Student: The target is a DUF523 domain-containing protein from Methanosarcinales: MNHMKEIHVISHCFLNPAARLKGLKPLPPLDLPGNIIQLPCPEATYSGLNRWEITREQLNFPNYRRFCRKIFQPTADILQMLYQAEYTITLLGVRGSPSCGVMNTSEGFEGGRLEKKDHVHIQGMGIFFEEIIQELESRDIEFNLYEK

The starting minibinder is: NAEELEKKLFGLVDELKKAKPGSEEYEYLNYMIAMYLGQAIEDYYEIVVKVMKKFKDKGVKADAAEMLKKSNIINYVSPESKKKLLDLIEENQ

A model of the two together, with the target as the first chain:
């Protein structure tokens, strides 16, 4: 009731562990009151479910950025309508994700096999969230931004 | 950048030639090559051509190209790039 004018836009894998990179710890369950929009998973869609761990640097190419922008469009469209209806929009990313990180992303290794993890998390935003933010800003849509 | 991508891809193909088919190393290398080819197909087409030629010249199977062909990446490139990619794959198999 007290959250009826709030929309939480969350990374795909918060609600669908089947799309999460194999070998990672499960994300904590979310207990968010109100309305939720689940984003598509850019990495599972682009790279597949049996993908290897990959860094932000390895995804940072024009093709992947255009892909991320394209798969966000249906969500951006409805967020524009909800924003015009005075909903507050909050985006929730995944700490350390090369695509969905907000303050922390992965960088500085050559990519990895499932059992080999020598990557570094750095201060920075994942590619998908960068494209999401650019799109929302281009539409003059305001939002809050968090990660877990 | 284009130069860094080309260097990375050529290196991965060279490593693939040394890897035993069916091994975890072979699967990893094909996955990485497929990902980089997908990144390159529209913006760095000349690199894709060079890499596909390298597969043929080295007698190395282009399993990475089949991975890319089956991926969603091919659904998100222009019709022209898709045709060019599919033609390159057929010519170099």
């Amino acid at each position: 009731m007290n959250h009826m004018k709030e929309i939480h836009v969350i990374s795909h894998c918060f609600l669908n562990p089947a799309a999460r990179l194999k070998g990672l710890k499960p994300l904590p369950p979310l207990d968010l009151p109100g309305n939720i929009i689940q984003l598509p998973c850019p990495e599972a869609t682009y790279s597949g479910l049996n993908r290897w761990e990959i860094t932000r640097e390895q995804l940072n190419f024009p093709n992947y950025r255009r892909f991320c922008r394209k798969i966000f469009q249906p969500t951006a469209d409805i967020l524009q309508m909800l924003y015009q209806a005075e909903y507050t929009i909050t985006l929730l990313g995944v700490r350390g994700s090369p695509s969905c990180g907000v303050m922390n992303t992965s960088e500085g290794f050559e990519g990895g096999r499932l059992e080999k993890k020598d990557h570094v998390h750095i201060q920075g935003m994942g590619i998908f969230f960068e494209e999401i933010i650019q799109e929302l800003e281009s539409r003059d849509i305001e939002f809050n931004l968090y990660e877990k | 950048n284009a130069e860094e991508l080309e260097k990375k891809l050529f290196g991965l193909v060279d490593e693939l030639k040394k890897a035993k088919p069916g091994s975890e190393e072979y699967e990893y290398l094909n996955y990485m090559i497929a990902m980089y080819l997908g990144q390159a197909i529209e913006d760095y087409y000349e690199i894709v051509v060079k890499v596909m030629k390298k597969f043929k010249d080295k007698g190395v199977k282009a399993d990475a190209a089949e991975m890319l062909k089956k991926s969603n990446i091919i659904n998100y490139v222009s019709p022209e790039s898709k045709k060019k990619l599919l033609d390159l794959i057929e010519e170099n198999q």

Where do they meet?

Tutor: Binder helix 2 lies across target Y46, S47, W52, F61 and R66, while helix 5 reaches target Y46, F67 and K70. Every structure and outcome here is a model's prediction, plausible but unverified by experiment.

Student: The first round swaps binder I73, which rests against target Y46. True or false: I73V would outperform the start.

Tutor: False, they are predicted to tie. Valine still touches Y46 and adds a backbone hydrogen bond, so the missing methyl seems dispensable. The start remains the incumbent, our best so far.

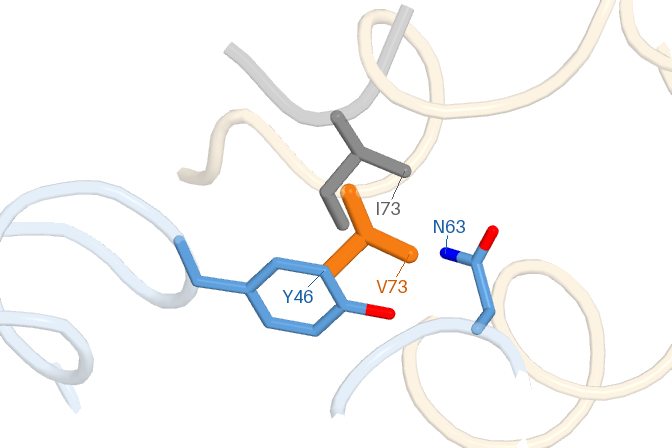
I73V beside target Y46 and N63, with the old side chain gray, the new one orange and target residues blue. Dashes in these pictures mark polar contacts in a single prediction; the text counts only contacts that most of the models share.

Student: Binder D43 touches target P62 and forms a salt bridge with R66. Does D43N improve binding?

Tutor: No, a large regression is predicted. Asparagine loses the bridge and only grazes P62. Its shape resembles aspartate's, so the negative charge probably matters.

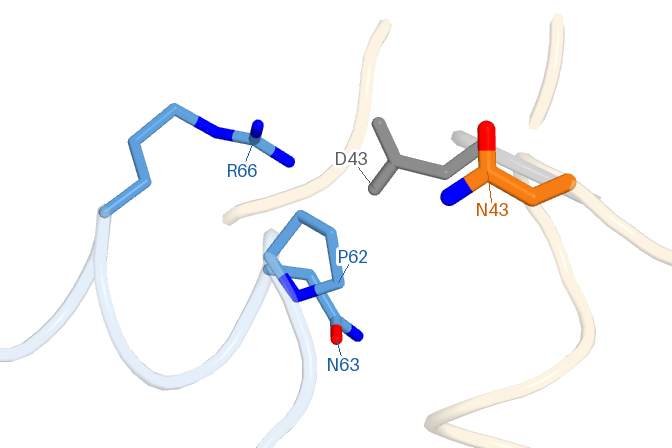
D43N with target P62, N63 and R66.

Student: Binder E24 touches target W52, E25 has no lasting contact, Y31 meets target S47, R51 and W52, and M32 grazes Q58. Could E24K/E25G/Y31A/M32L cost some grip?

Tutor: No, the predicted grip stays as before. K24 and G25 make no lasting contact and A31 hardly any, while L32 reaches W52. Gains may offset losses, but the swaps can't be separated.

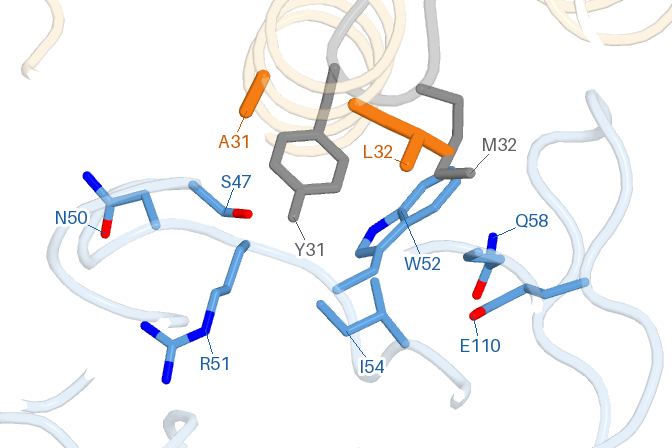
Y31A/M32L with target S47, R51, W52 and Q58.

Student: Again, binder M32 only grazes target Q58. True or false: M32F would beat the incumbent.

Tutor: True, in the prediction, and we keep it. F32 lies against target W52, I54 and Q58. Its broad ring probably covers a largely nonpolar patch that methionine left open.

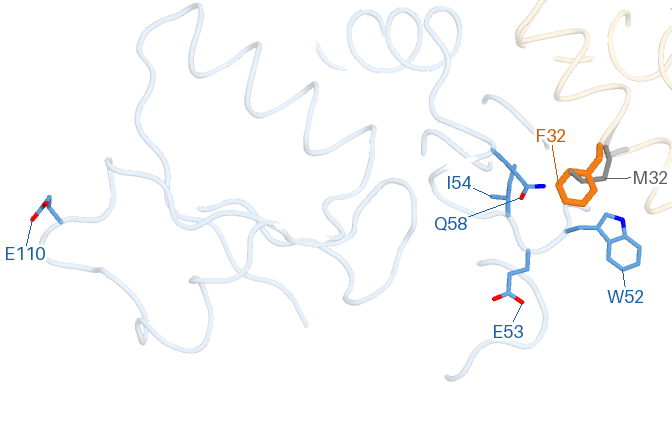
M32F with target W52, I54 and Q58.

Student: Binder Y31 sits against target S47, R51 and W52. Is Y31F an improvement?

Tutor: No, computed binding is neither better nor worse. Phenylalanine keeps those neighbours and adds target I54, suggesting the hydroxyl contributes little.

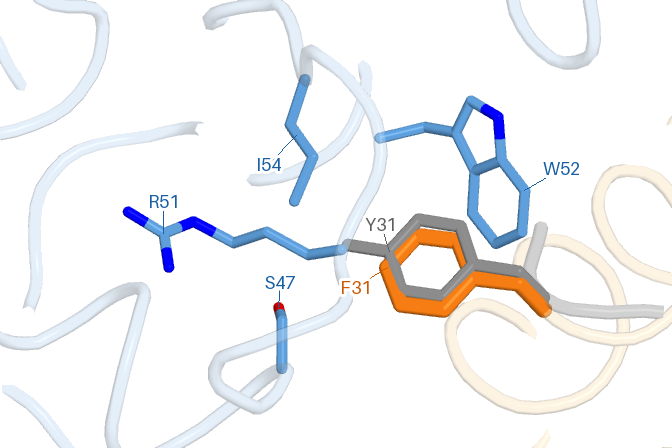
Y31F with target S47, R51, W52 and I54, the old binder laid onto the new pose.

Student: Could Y31H, at that same spot, loosen the grip?

Tutor: No, the predicted grip tightens, and H31 joins the incumbent. It touches the same residues as tyrosine. A smaller polar ring may suit this partly polar surface, but the contacts don't explain the gain.

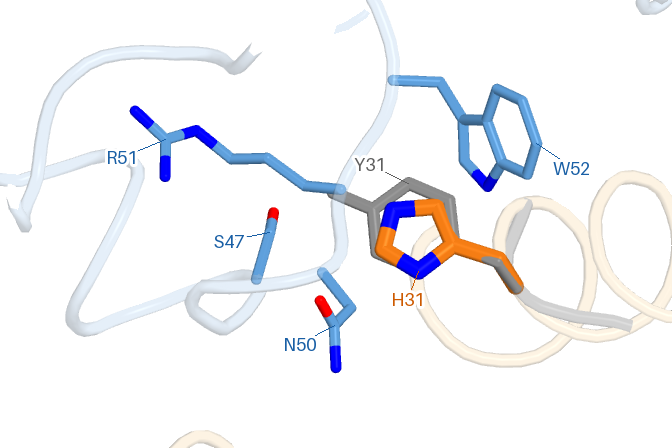
Y31H with target S47, R51 and W52, the old binder laid onto the new pose.

Student: Binder F32 now leans on target W52 and I54. True or false: F32L would outperform the incumbent.

Tutor: False, it is expected to underperform. Leucine loses both contacts and merely brushes target Q58. As with methionine, being nonpolar seems insufficient without the ring's reach.

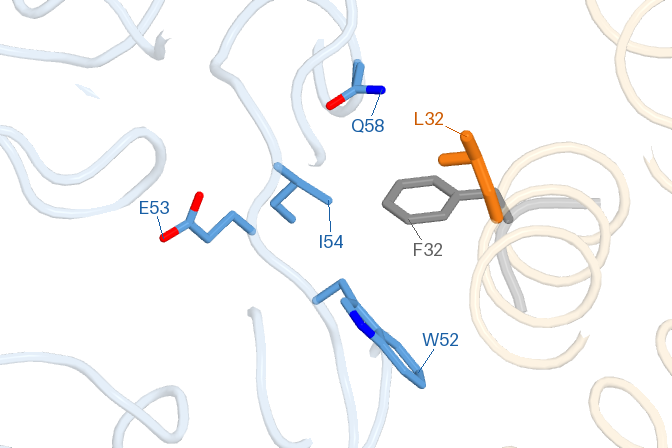
F32L with target W52, I54 and Q58.

Student: Binder K17, in helix 1, has no lasting target contact. Does K17E improve binding?

Tutor: No, the prediction is level. Glutamate makes no contact either, so the charge reversal is probably too distant to matter.

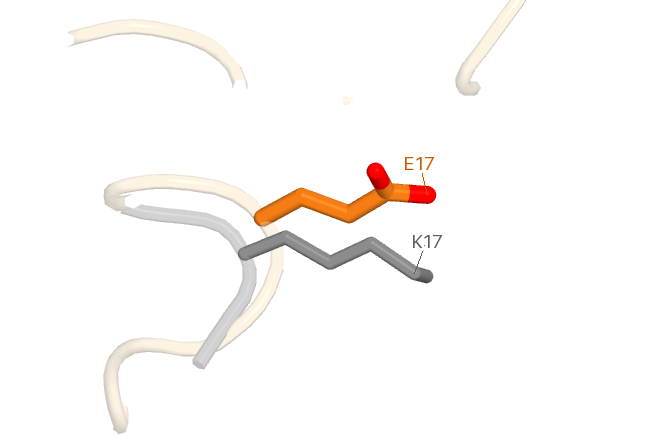
K17E, with no target residue close enough to draw.

Student: Binder E15 is clear of the target, M35 touches target I54, G38 skims Y46 and N63, and Y76 meets F67, K70 and I71. Could E15Y/M35S/G38Q/Y76L cost some grip?

Tutor: Yes, the predicted grip loosens greatly, with no reliable bound arrangement to inspect. Shrinking positions 35 and 76 may remove packing, and glutamine may crowd position 38, but no single swap can be blamed.

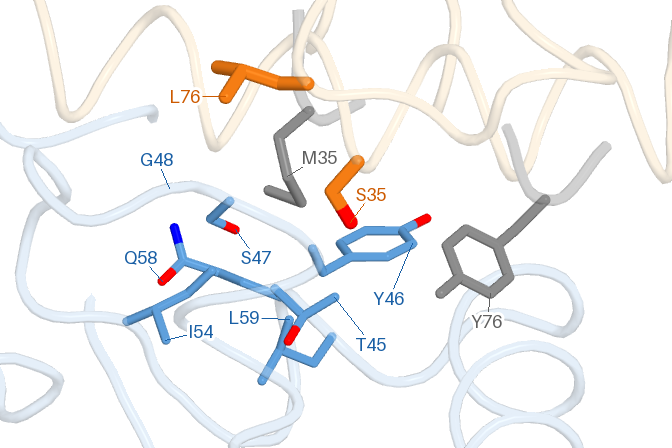
M35S/Y76L with target Y46, S47 and I54, the variant laid onto the earlier design's pose.

Student: Binder E24 now only brushes target W52. True or false: E24R would beat the incumbent.

Tutor: False, it is predicted to fall behind. Arginine does settle against W52, so the contacts don't explain the loss. An added contact needn't be a benefit.

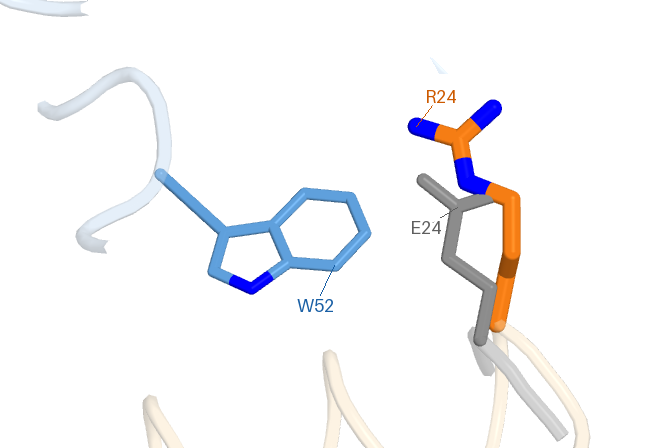
E24R beside target W52.

Student: Binder Y28 touches target W52, G112, R113 and L114. F32 meets target W52 and I54, D43 pairs with R66, and Y76 meets F67, K70 and I71. Is Y28L/F32Y/D43S/Y76V an improvement?

Tutor: No, it is a large predicted regression, with no dependable placement on the target. Losing D43's charge is a plausible contributor, given D43N, but three aromatic positions change too.

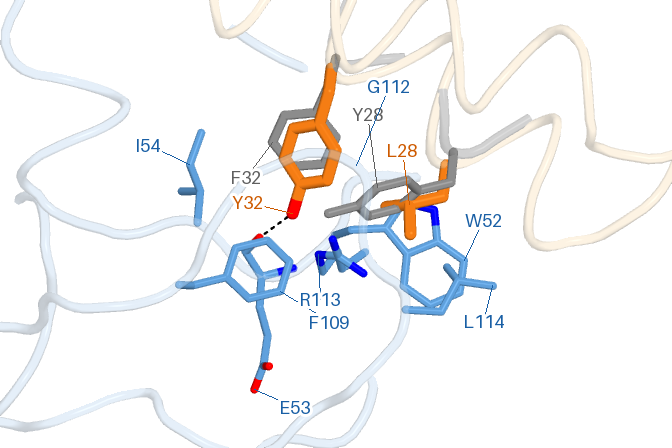
Y28L/F32Y with target W52, I54, G112, R113 and L114.

Student: Binder N1, at the chain's tip, grazes target F61. Could N1L weaken the hold?

Tutor: No, the modelled hold is unchanged. Leucine rests on F61, but a contact from a potentially mobile end may be worth little.

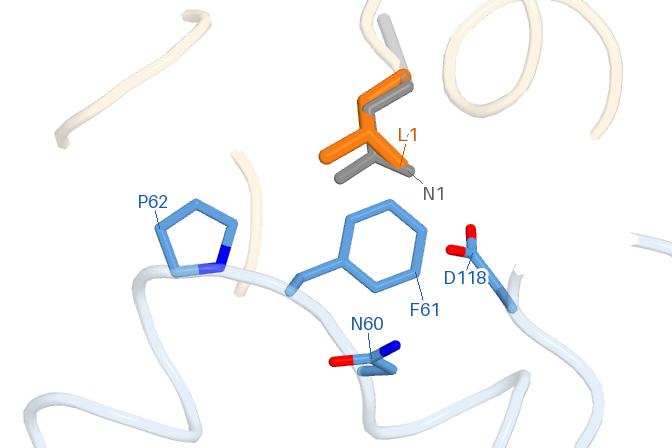
N1L with target N60, F61 and P62.

Student: Binder L29, in helix 2, makes no lasting target contact. True or false: L29I would outperform the incumbent.

Tutor: False, it would underperform in the model. Isoleucine also stays clear, yet binder Y36 loses target F61 and binder Q39 loses hydrogen bonds, despite new contacts from helix 1. Branching near the backbone may unsettle helix 2.

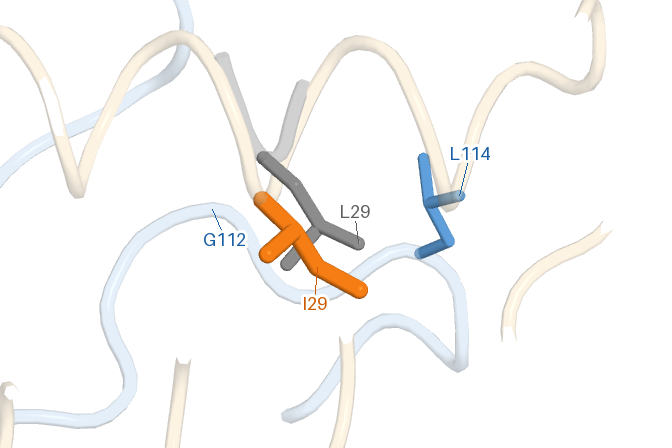
L29I near target G112 and L114.

Student: Binder N1 grazes target F61, E25 now touches L114, D43 pairs with R66, and Y76 meets F67, K70 and I71. Does N1L/E25I/D43N/Y76S improve binding?

Tutor: No, predicted binding is far worse. L1 loses contact, I25 keeps L114, and S76 hydrogen-bonds to target N63 but leaves K70 and I71. N43 again lacks the salt bridge, a likely contributor, though the others may share the blame.

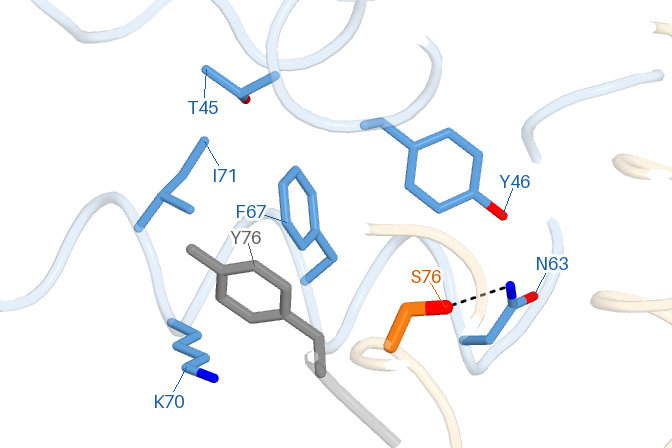
Y76S with target Y46, N63, F67, K70 and I71.

Student: Binder H31 touches target S47, R51 and W52, A34 and M67 have no lasting contact, and Y76 still meets F67, K70 and I71. Could H31F/A34F/M67K/Y76F cost some grip?

Tutor: No, the predicted grip tightens, making this the incumbent. F31 keeps histidine's neighbours, F34 gains target S47, and K67 brushes S47 and N50. F76 lies against target N63, R66, F67 and K70. Broader nonpolar coverage may help, but no swap earns individual credit.

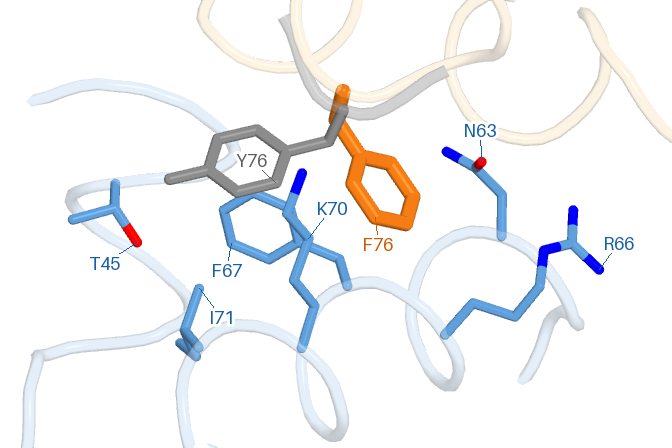
Y76F with target N63, R66, F67 and K70.

Student: Binder E24 still just brushes target W52. True or false: E24K would beat the incumbent.

Tutor: False, a tie is predicted. Lysine only skims target W52 and L114, so positive charge alone is unlikely to explain arginine's earlier loss.

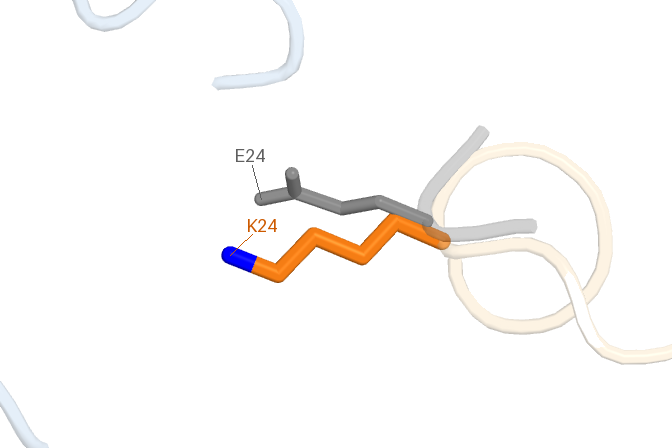
E24K, with no target residue close enough to draw.

Student: Which design comes out best?

Tutor: The one carrying Y31F/M32F/A34F/M67K/Y76F relative to the start, predicted to bind far better than the original: NAEELEKKLFGLVDELKKAKPGSEEYEYLNFFIFMYLGQAIEDYYEIVVKVMKKFKDKGVKADAAEKLKKSNIINFVSPESKKKLLDLIEENQ

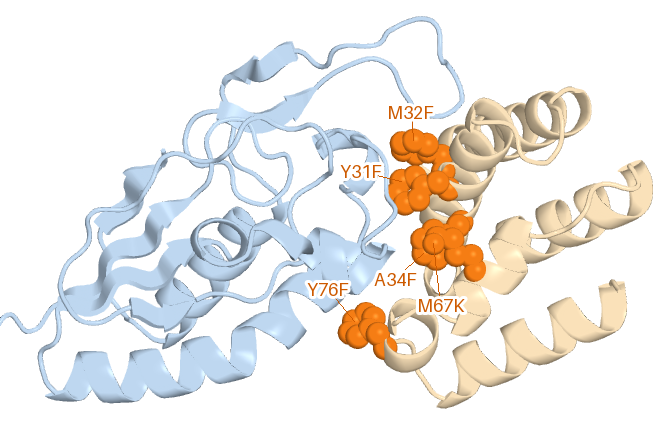
The final complex, target pale blue and binder pale orange, with side chains that differ from the start as orange spheres.

Student: So what does this target want?

Tutor: The predictions favor phenylalanine at binder position 32, against target W52 and I54, and a negative charge at 43, facing target R66. Single swaps support both. Position 31 accepts several rings, with histidine ahead of tyrosine when changed alone.

The best design also places Y28 on target W52 and L114, F34 and M35 by S47, L5 and Y36 on F61, E42 against R66, and F76 on F67. None of these is tested alone, though I73, on target Y46, tolerates valine.

The predictions argue against asparagine at 43, leucine in place of F32, isoleucine at 29 and arginine at 24. Shrinking position 76 also looks risky, although that evidence comes only from combined swaps.